Editing a minibinder against MutT from Mycoplasmopsis felis

The target is DNA mismatch repair protein MutT, or possibly one domain of it: MEDVFFEGQNGTKFKYRVSIIIKNKNKILIASDPWSNYWYLPGGKVNLSESINNAIKRELKEELDLDVKLIKKHWLVESSFFNEFNKKQYHELSIIASVIPKNKEIFEKQEIITNINGHKLTLKWININELNQINFHPKFLVSKLKRKLPENVEVFTDFN

The starting binder has 92 residues: MYEPSDEARRRVARLKAELLAAEAAGDEARIRELVEGMSDEDLGILLRMAKEKYAEIKGTPPPVYYTPVTDYSPEERVAMMEVGATFLAQEQ

Co-folded model of the target and the binder:
Amino acid sequence: MEDVFFEGQNGTKFKYRVSIIIKNKNKILIASDPWSNYWYLPGGKVNLSESINNAIKRELKEELDLDVKLIKKHWLVESSFFNEFNKKQYHELSIIASVIPKNKEIFEKQEIITNINGHKLTLKWININELNQINFHPKFLVSKLKRKLPENVEVFTDFN
Amino acid sequence: MYEPSDEARRRVARLKAELLAAEAAGDEARIRELVEGMSDEDLGILLRMAKEKYAEIKGTPPPVYYTPVTDYSPEERVAMMEVGATFLAQEQ
């Protein structure tokens, strides 16, 4: 796996990731790990020379052993944030996409715990209407997920 | 949300003590060695503890990043724990 290293002259780091919506009726799969104190969409970094669709397929296969029938892209999130814990400014692009799984085995377990190469991840199904009752990020999705997902990619800007 | 086992809590308590000793000594090489030897789980627990301490000191939680620890490089994780250790040390 090739390490993505993009750093501007002022030390700002660039990141590029995918975040993946998986729905079962009114429920969505959300993730947590030991480091985060919040819930978020499963996903990961896009590798060098890797398409968005291939990154999504790779991340779902690696994390969940999940194959998908369809991938639809809904948002490009551009963000800029300062990470207090390494004192670096980040410029991030994130693609938020939805997928349709090939089979329904993923829907049978309310909670999934993975530990792939020391990366411990807890995933669970939650009713979309309950997202506002937990610490879920990004916050703008809480209301958007209650509605029909955009048919065309929309840009969302989250600059500080 | 994730909750560490009793074994993980004990392991992390030992790692925290070693990390704080290295921080007090200014021993950056030792901090790097400790972080590079940690599992992702242990590093995550320690960084979460450091974020909680940050929130106590600053009066507000740090900004939420969209990026989980697995998206950061090993070098980025060492840098994060070096800063994290300074927050963890402020009880001493």
């Amino acid at each position: 796996m090739e390490d993505v290293f993009f750093e501007g002259q002022n030390g700002t780091k660039f990141k590029y990731r995918v975040s993946i919506i998986i729905k079962n009726k009114n429920k969505i799969l959300i993730a947590s790990d030991p480091w985060s104190n919040y819930w978020y969409l499963p996903g990961g970094k896009v590798n060098l020379s890797e398409s968005i669709n291939n990154a999504i397929k790779r991340e779902l296969k690696e994390e969940l052993d999940l194959d998908v029938k369809l991938i639809k892209k809904h948002w490009l999130v551009e963000s800029s944030f300062f990470n207090e814990f390494n004192k670096k400014q980040y410029h991030e692009l994130s693609i938020i996409a939805s997928v349709i799984p090939k089979n329904k085995e993923i829907f049978e377990k309310q909670e999934i715990i993975t530990n792939i190469n020391g990366h411990k991840l807890t995933l669970k199904w939650i009713n979309i209407n309950e997202l506002n009752q937990i610490n879920f990020h990004p916050k703008f999705l809480v209301s958007k997920l209650k509605r029909k997902l955009p048919e065309n990619v929309e840009v969302f800007t989250d600059f500080n | 949300m994730y909750e560490p086992s009793d074994e993980a809590r004990r392991r992390v308590a030992r790692l925290k003590a070693e990390l704080l000793a290295a921080e007090a000594a200014g021993d950056e090489a030792r901090i790097r060695e400790l972080v590079e030897g940690m599992s992702d789980e242990d590093l995550g627990i320690l960084l979460r503890m450091a974020k909680e301490k940050y929130a106590e000191i600053k009066g507000t939680p740090p900004p939420v990043y969209y990026t989980p620890v697995t998206d950061y490089s090993p070098e980025e994780r060492v840098a994060m724990m070096e800063v994290g250790a300074t927050f963890l040390a402020q009880e001493q």

The site spans several target strands and loops. One loop presents Pro34, Trp35 and Tyr38, another presents Phe85, and the strands supply positive charge through Lys13, Lys15, Arg17, Lys88 and Lys120. The binder meets them with its N-terminus, helices 3 and 4, and the long loop between those helices.

Every structure and binding verdict here comes from computation, not measurement. Each mutant is built on and compared with the baseline, the best design so far.

1. Binder Glu41 to Arg, Leu47 to Pro and Tyr54 to Gln alter helix 3, and Pro63 to Gly alters the long loop. Glu41 forms a salt bridge with target Lys120, Leu47 rests on target Trp35, Tyr54 lies against target Glu84 and Phe85, and Pro63 grazes target Phe82. The mutant shows greatly reduced predicted binding. It has no reliable placement on the target; proline may disrupt the helix and arginine may repel the lysine, but neither is tested alone.

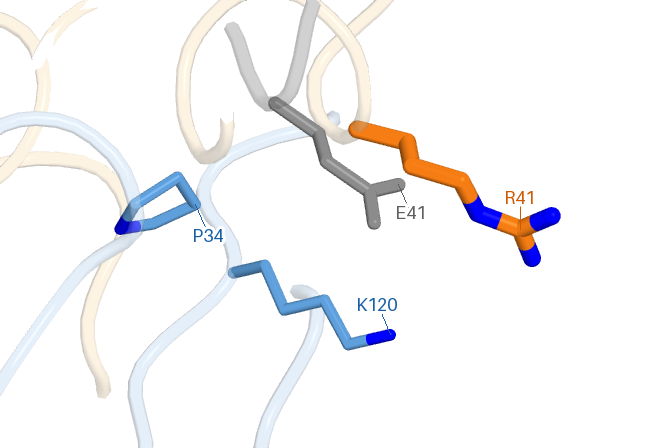
Binder Glu41 to Arg, overlaid on the earlier pose near target Pro34 and Lys120, with the old side chain gray, the new one orange and target residues blue. Here and below, any dashes link polar atoms that lie close in one sampled model; only those that persist from model to model count as bonds in the text.

2. The binder edits are Leu47 to Phe, Tyr66 to Gly and Glu76 to Asp. Leu47 touches target Trp35, loop residue Tyr66 meets target Ser79, Pro138 and Asp158, and Glu76 in helix 4 pairs with target Lys15. The mutant is expected to bind more strongly than the baseline, and replaces it. Phe47 reaches both target Trp35 and Phe85, Asp76 forms salt bridges with target Lys13 and Lys88, and Gly66 gives up the tyrosine's contacts. Added aromatic packing and rearranged charge pairs could each contribute.

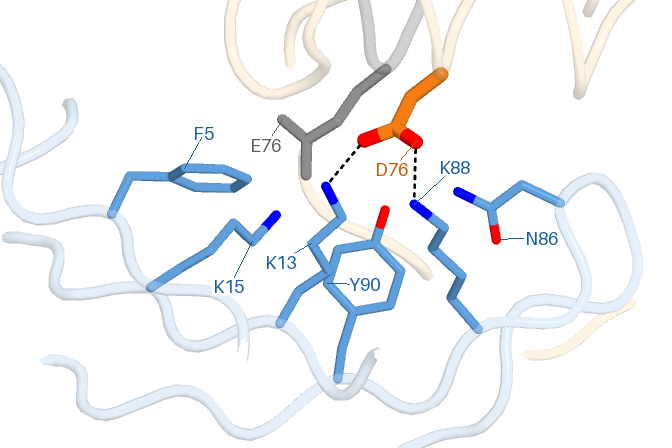
Binder Glu76 to Asp, with target Lys13, Lys15, Lys88 and Tyr90.

3. Binder Arg9 to Lys changes a helix 1 residue with no lasting target contact. The predicted verdict for binding is essentially no change, and Arg9 stays. Lysine keeps the charge and also lies off the interface, although binder Asp76 loses its bridge to target Lys88.

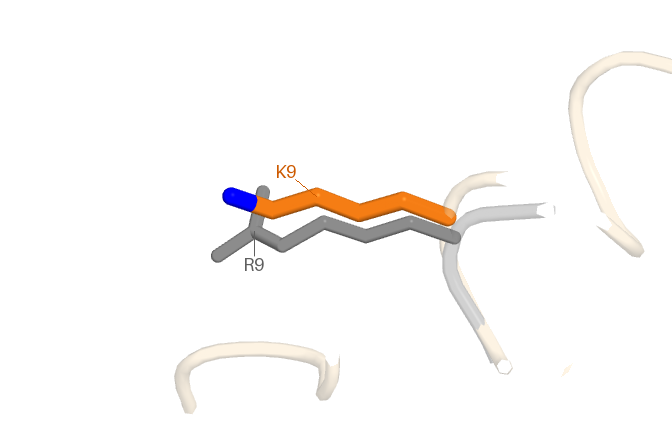
Binder Arg9 to Lys, with no target residue near enough to draw.

4. Binder Asp40 to Gln replaces a helix 3 residue that hydrogen-bonds to target His119. Modeling suggests that this greatly loosens binding relative to the baseline. No dependable complex emerges, so the need for a short, negatively charged side chain here is an inference.

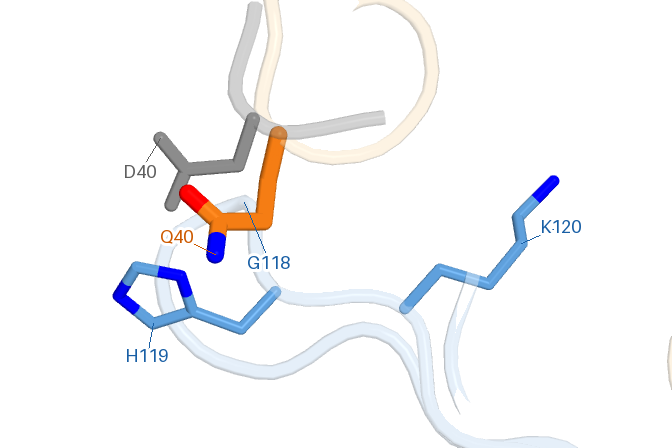
Binder Asp40 to Gln, overlaid on the earlier pose beside target Gly118, His119 and Lys120.

5. Binder Asp76 to Trp replaces the partner of target Lys13 and Lys88. This sequence is predicted to bind far more loosely. Its position on the target is uncertain, plausibly because a bulky, neutral ring cannot form the salt bridges and may crowd this polar patch.

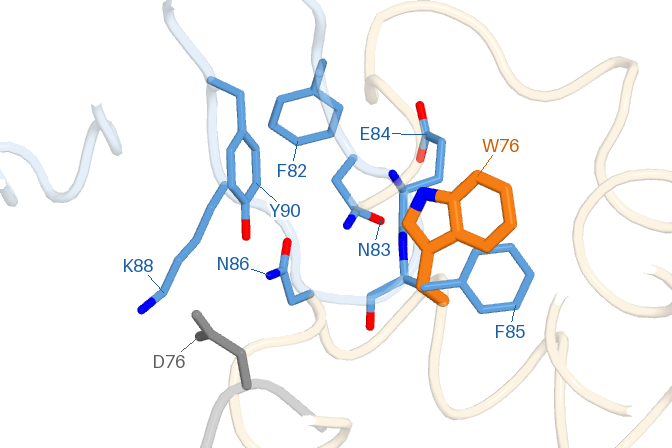
Binder Asp76 to Trp, overlaid on the earlier pose near target Asn86, Lys88 and Tyr90.

6. Binder Phe47 to Asn comes with Val83 to Ile and Phe87 to Ala in helix 4. All three original residues touch target Phe85, and Phe47 also touches target Trp35. The mutant shows sharply reduced computed binding. Asn47 hydrogen-bonds to the backbone of target Trp35, and Ile83 meets target Phe85 and Asn86, but neither Asn47 nor Ala87 holds target Phe85. Removing two rings from around that hydrophobic residue probably outweighs the gains.

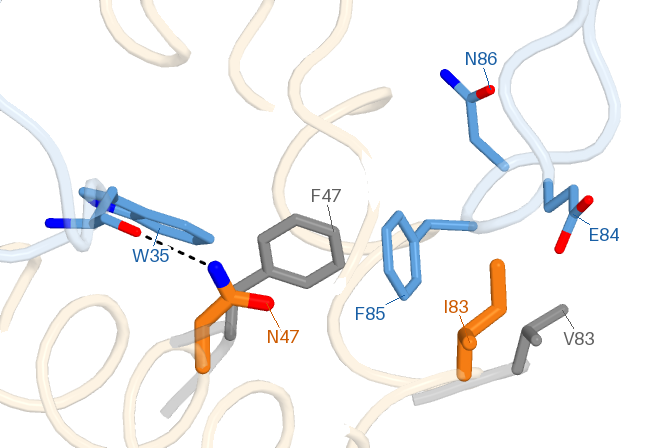
Binder Val83 to Ile and Phe47 to Asn, with target Trp35, Phe85 and Asn86.

7. The binder edits are Gly44 to Ile, Phe47 to Glu and Val64 to Gln. Gly44 in helix 3 skims target Pro34 and Trp35, Phe47 spans target Trp35 and Phe85, and loop residue Val64 meets target Tyr38 and His137. The mutant is expected to bind much more weakly than the baseline. No convincing pose results; crowding at position 44 or a charge between the target's rings could be responsible.

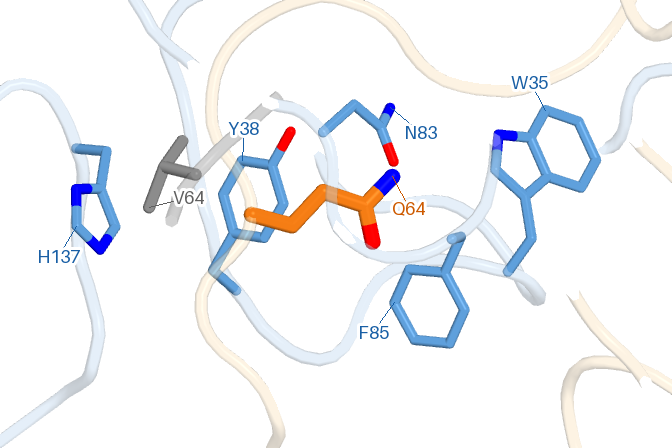
Binder Val64 to Gln, with target residues including Tyr38 and His137.

8. Binder Pro68 to Gln changes a loop residue in light contact with target Arg17, Asp33 and Trp35. With this edit, the computed verdict for binding is little change, so Pro68 remains. Gln68 hydrogen-bonds to target Tyr40, a gain perhaps offset by losing proline's rigidity.

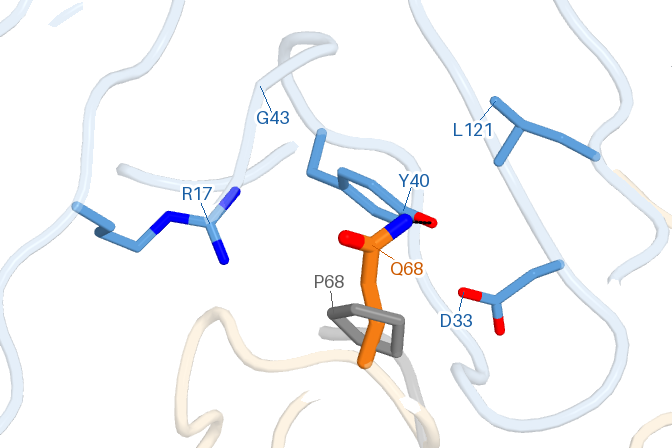
Binder Pro68 to Gln, with target Arg17, Asp33 and Tyr40.

9. Binder Tyr65 to Phe edits a loop residue that lies against target Phe81 and Asn83 and hydrogen-bonds to the backbone of target Glu84. The modeled complex suggests about the same binding, and the baseline stands. Phe65 keeps the packing without that bond, so the ring seems to matter more than the hydroxyl.

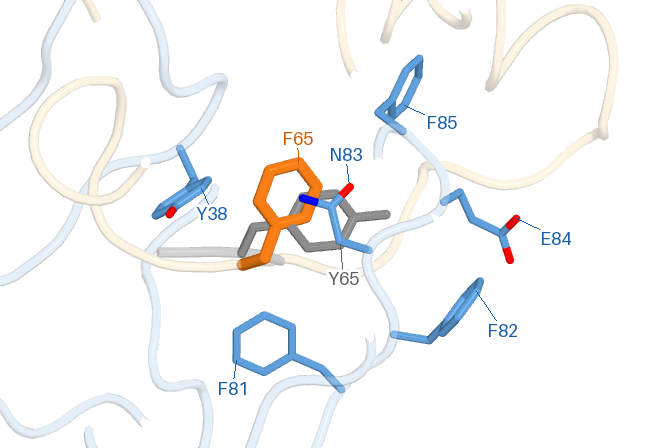
Binder Tyr65 to Phe, with target Phe81, Asn83 and Glu84.

10. Binder Tyr72 to Phe changes a loop residue resting on target Trp35 and Tyr90. This sequence is predicted to bind about as tightly as the baseline and is not kept. Both contacts persist, suggesting that this hydroxyl also adds little here.

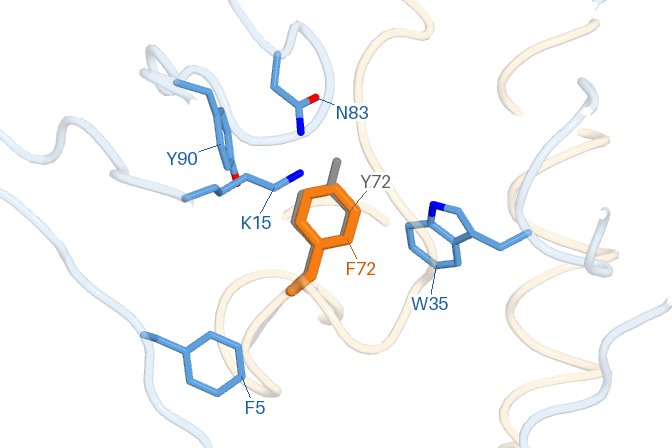
Binder Tyr72 to Phe, with target Trp35, Asn83 and Tyr90.

11. Binder Gly84 to Lys adds a side chain where helix 4 just brushes target Phe85. The mutant shows greatly reduced predicted binding. Lys84 presses against that ring, while binder Tyr72 loses target Tyr90 and binder Met80 loses target Trp35. The added bulk may shift the surrounding interface.

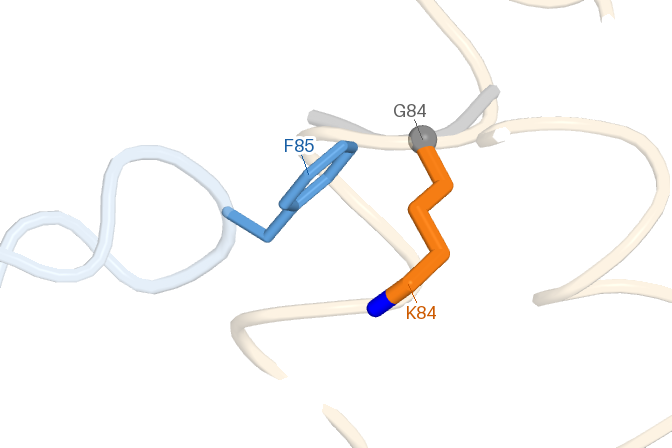
Binder Gly84 to Lys beside target Phe85.

12. Binder Val64 to Glu changes the loop's contact with target Tyr38 and His137. The mutant is expected to bind more strongly and becomes the baseline. Glu64 keeps the same partners, with no new salt bridge to explain the gain. Elsewhere, binder Asp40 and Arg77 gain contacts with target Trp35 while some other contacts lapse, so the benefit may be indirect.

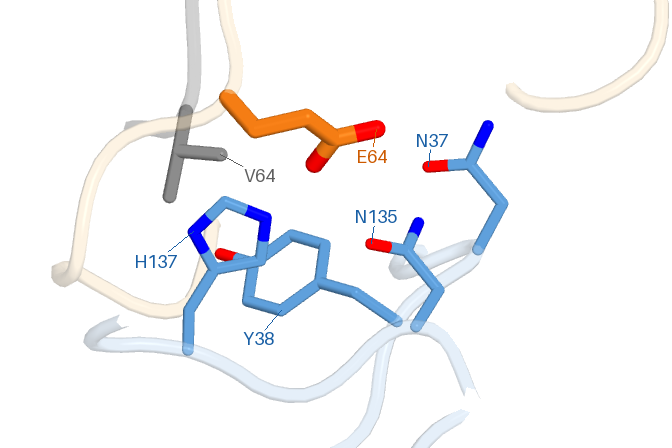
Binder Val64 to Glu, with target Asn37, Tyr38, Asn135 and His137.

13. Binder Gly84 to Ala adds a methyl group where glycine grazes target Phe85. The predicted verdict for binding is severe impairment. The mutant cannot be placed reliably, and together with the lysine result this suggests very little room beside the ring.

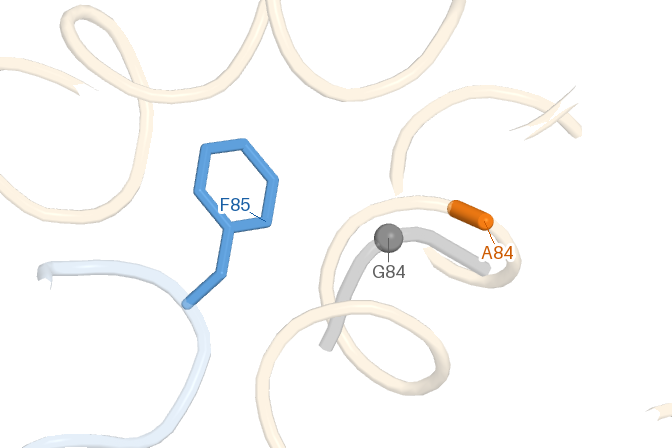
Binder Gly84 to Ala, overlaid on the earlier pose beside target Phe85.

14. The binder edits are Glu64 to Val, Ala79 to Ile and Gly84 to Ala. Glu64 meets target Tyr38 and His137, while both helix 4 residues skim target Phe85, and Ala79 also target Asn86. The modeled complex suggests looser binding than the baseline. Val64 retains its partners, Ile79 leans on target Asn86, and Ala84 on target Phe85. Earlier single edits implicate both Val64 and Ala84, but the contacts do not explain why the loss is milder than with Ala84 alone.

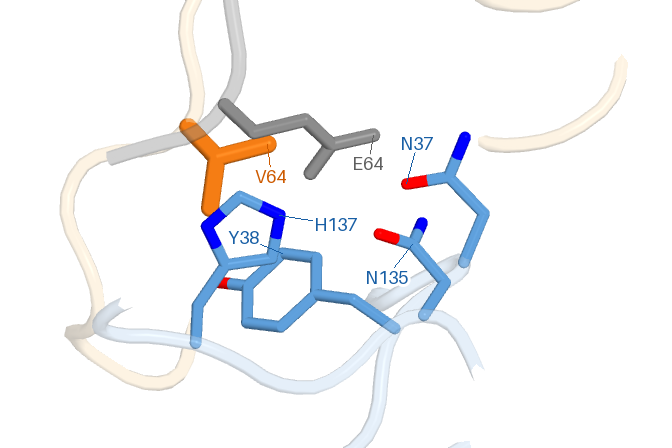
Binder Glu64 to Val, with target Tyr38 and His137.

15. The binder edits are Leu46 to Ile in helix 3, and Glu64 to Val, Val69 to Asp and Ser73 to Thr in the loop. Glu64 touches target Tyr38 and His137, Val69 touches target Trp35, and the other two lack stable contacts. This sequence is predicted to bind more tightly and becomes the baseline. Val64 and Asp69 keep those partners, Ile46 stays off the interface, and Thr73 grazes target Lys13. Asp69 might suit the site's positive charge, but the contacts single out no cause.

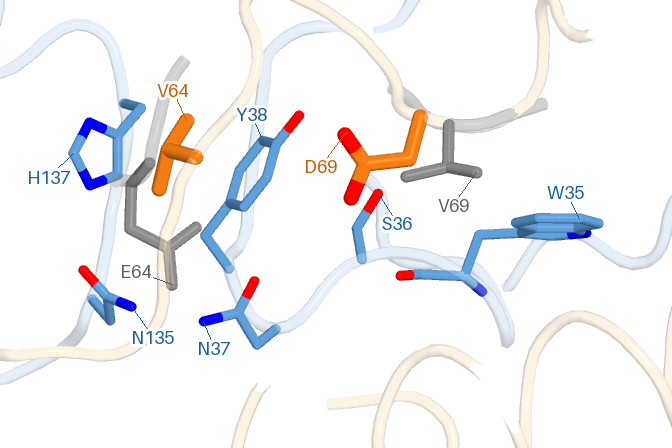
Binder Glu64 to Val and Val69 to Asp, with target Trp35, Tyr38 and His137.

16. The binder edits are Met1 to Ser, Arg48 to Ala and Asp69 to Lys. Met1 lies against target Asn37, Tyr38 and Trp39, Arg48 in helix 3 against target Trp35 and Ser36, and Asp69 against target Trp35. The mutant shows much reduced computed binding. There is no trustworthy pose; shortening two side chains probably removes packing, and the charge reversal may add repulsion.

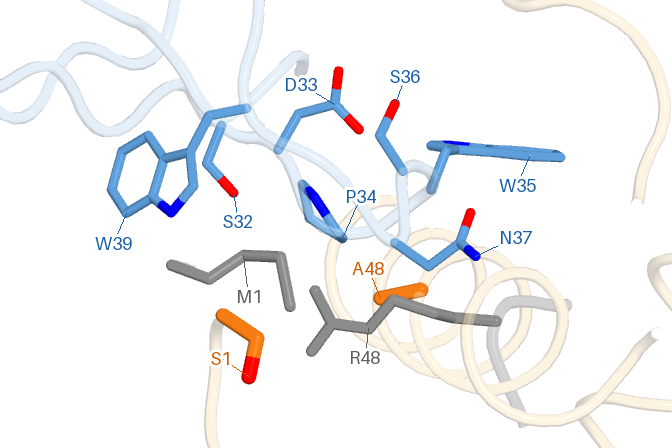
Binder Met1 to Ser and Arg48 to Ala, overlaid on the earlier pose near target Trp35, Ser36, Asn37 and Trp39.

17. The binder edits are Tyr2 to Leu, Leu43 to Met, Ala50 to Leu and Thr67 to Tyr. Tyr2 lies along target Ser32 through Pro34. In helix 3, Leu43 meets target Trp35 and Ala50 brushes target Phe85, while loop residue Thr67 lightly touches target Arg17 and nearby residues. The mutant is expected to bind far more weakly than the baseline. Met43 and Leu50 keep similar contacts and Tyr67 settles against target Arg17 and Tyr40, but Leu2 disengages. A loosened N-terminus is one plausible cause.

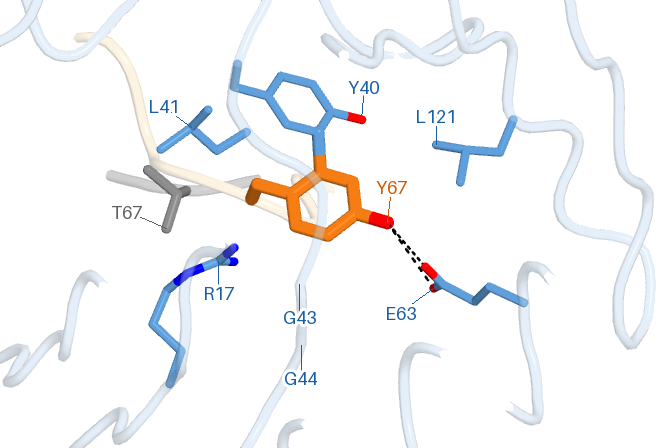
Binder Thr67 to Tyr, with target residues including Arg17 and Tyr40.

The best design is mutant 15, predicted to bind far better than the start. It carries Leu46 to Ile, Leu47 to Phe, Tyr66 to Gly, Val69 to Asp, Ser73 to Thr and Glu76 to Asp.

Its sequence is: MYEPSDEARRRVARLKAELLAAEAAGDEARIRELVEGMSDEDLGIIFRMAKEKYAEIKGTPPPVYGTPDTDYTPEDRVAMMEVGATFLAQEQ

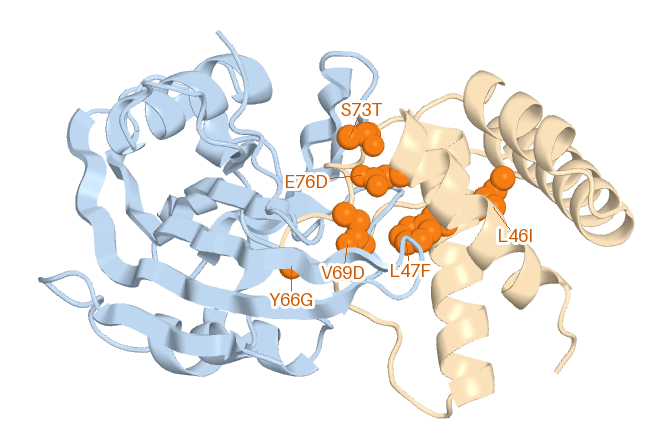
The final complex, with the target pale blue, the binder pale orange and side chains that differ from the start as orange spheres.

The predictions favor a binder that encloses target Trp35 and Phe85. Binder Phe47 spans both rings, with Leu43, Arg48 and Tyr72 against the tryptophan and Tyr54, Met80, Val83 and Phe87 around the phenylalanine. Binder Met1 and Tyr2 add large side chains along the target's Trp35 loop, though the evidence for positions 1, 2 and 47 comes from combined edits. Single edits support short acidic residues at binder positions 40 and 76, facing target His119 and target Lys13 and Lys88 respectively, and glycine at 84. Either tyrosine or phenylalanine serves at binder positions 65 and 72, and glutamate beats valine at 64 when tested alone, although the best design has valine. The predictions argue against even a small side chain at 84, against larger neutral replacements for Asp40 and Asp76, and, less directly, against proline or polar residues at 47.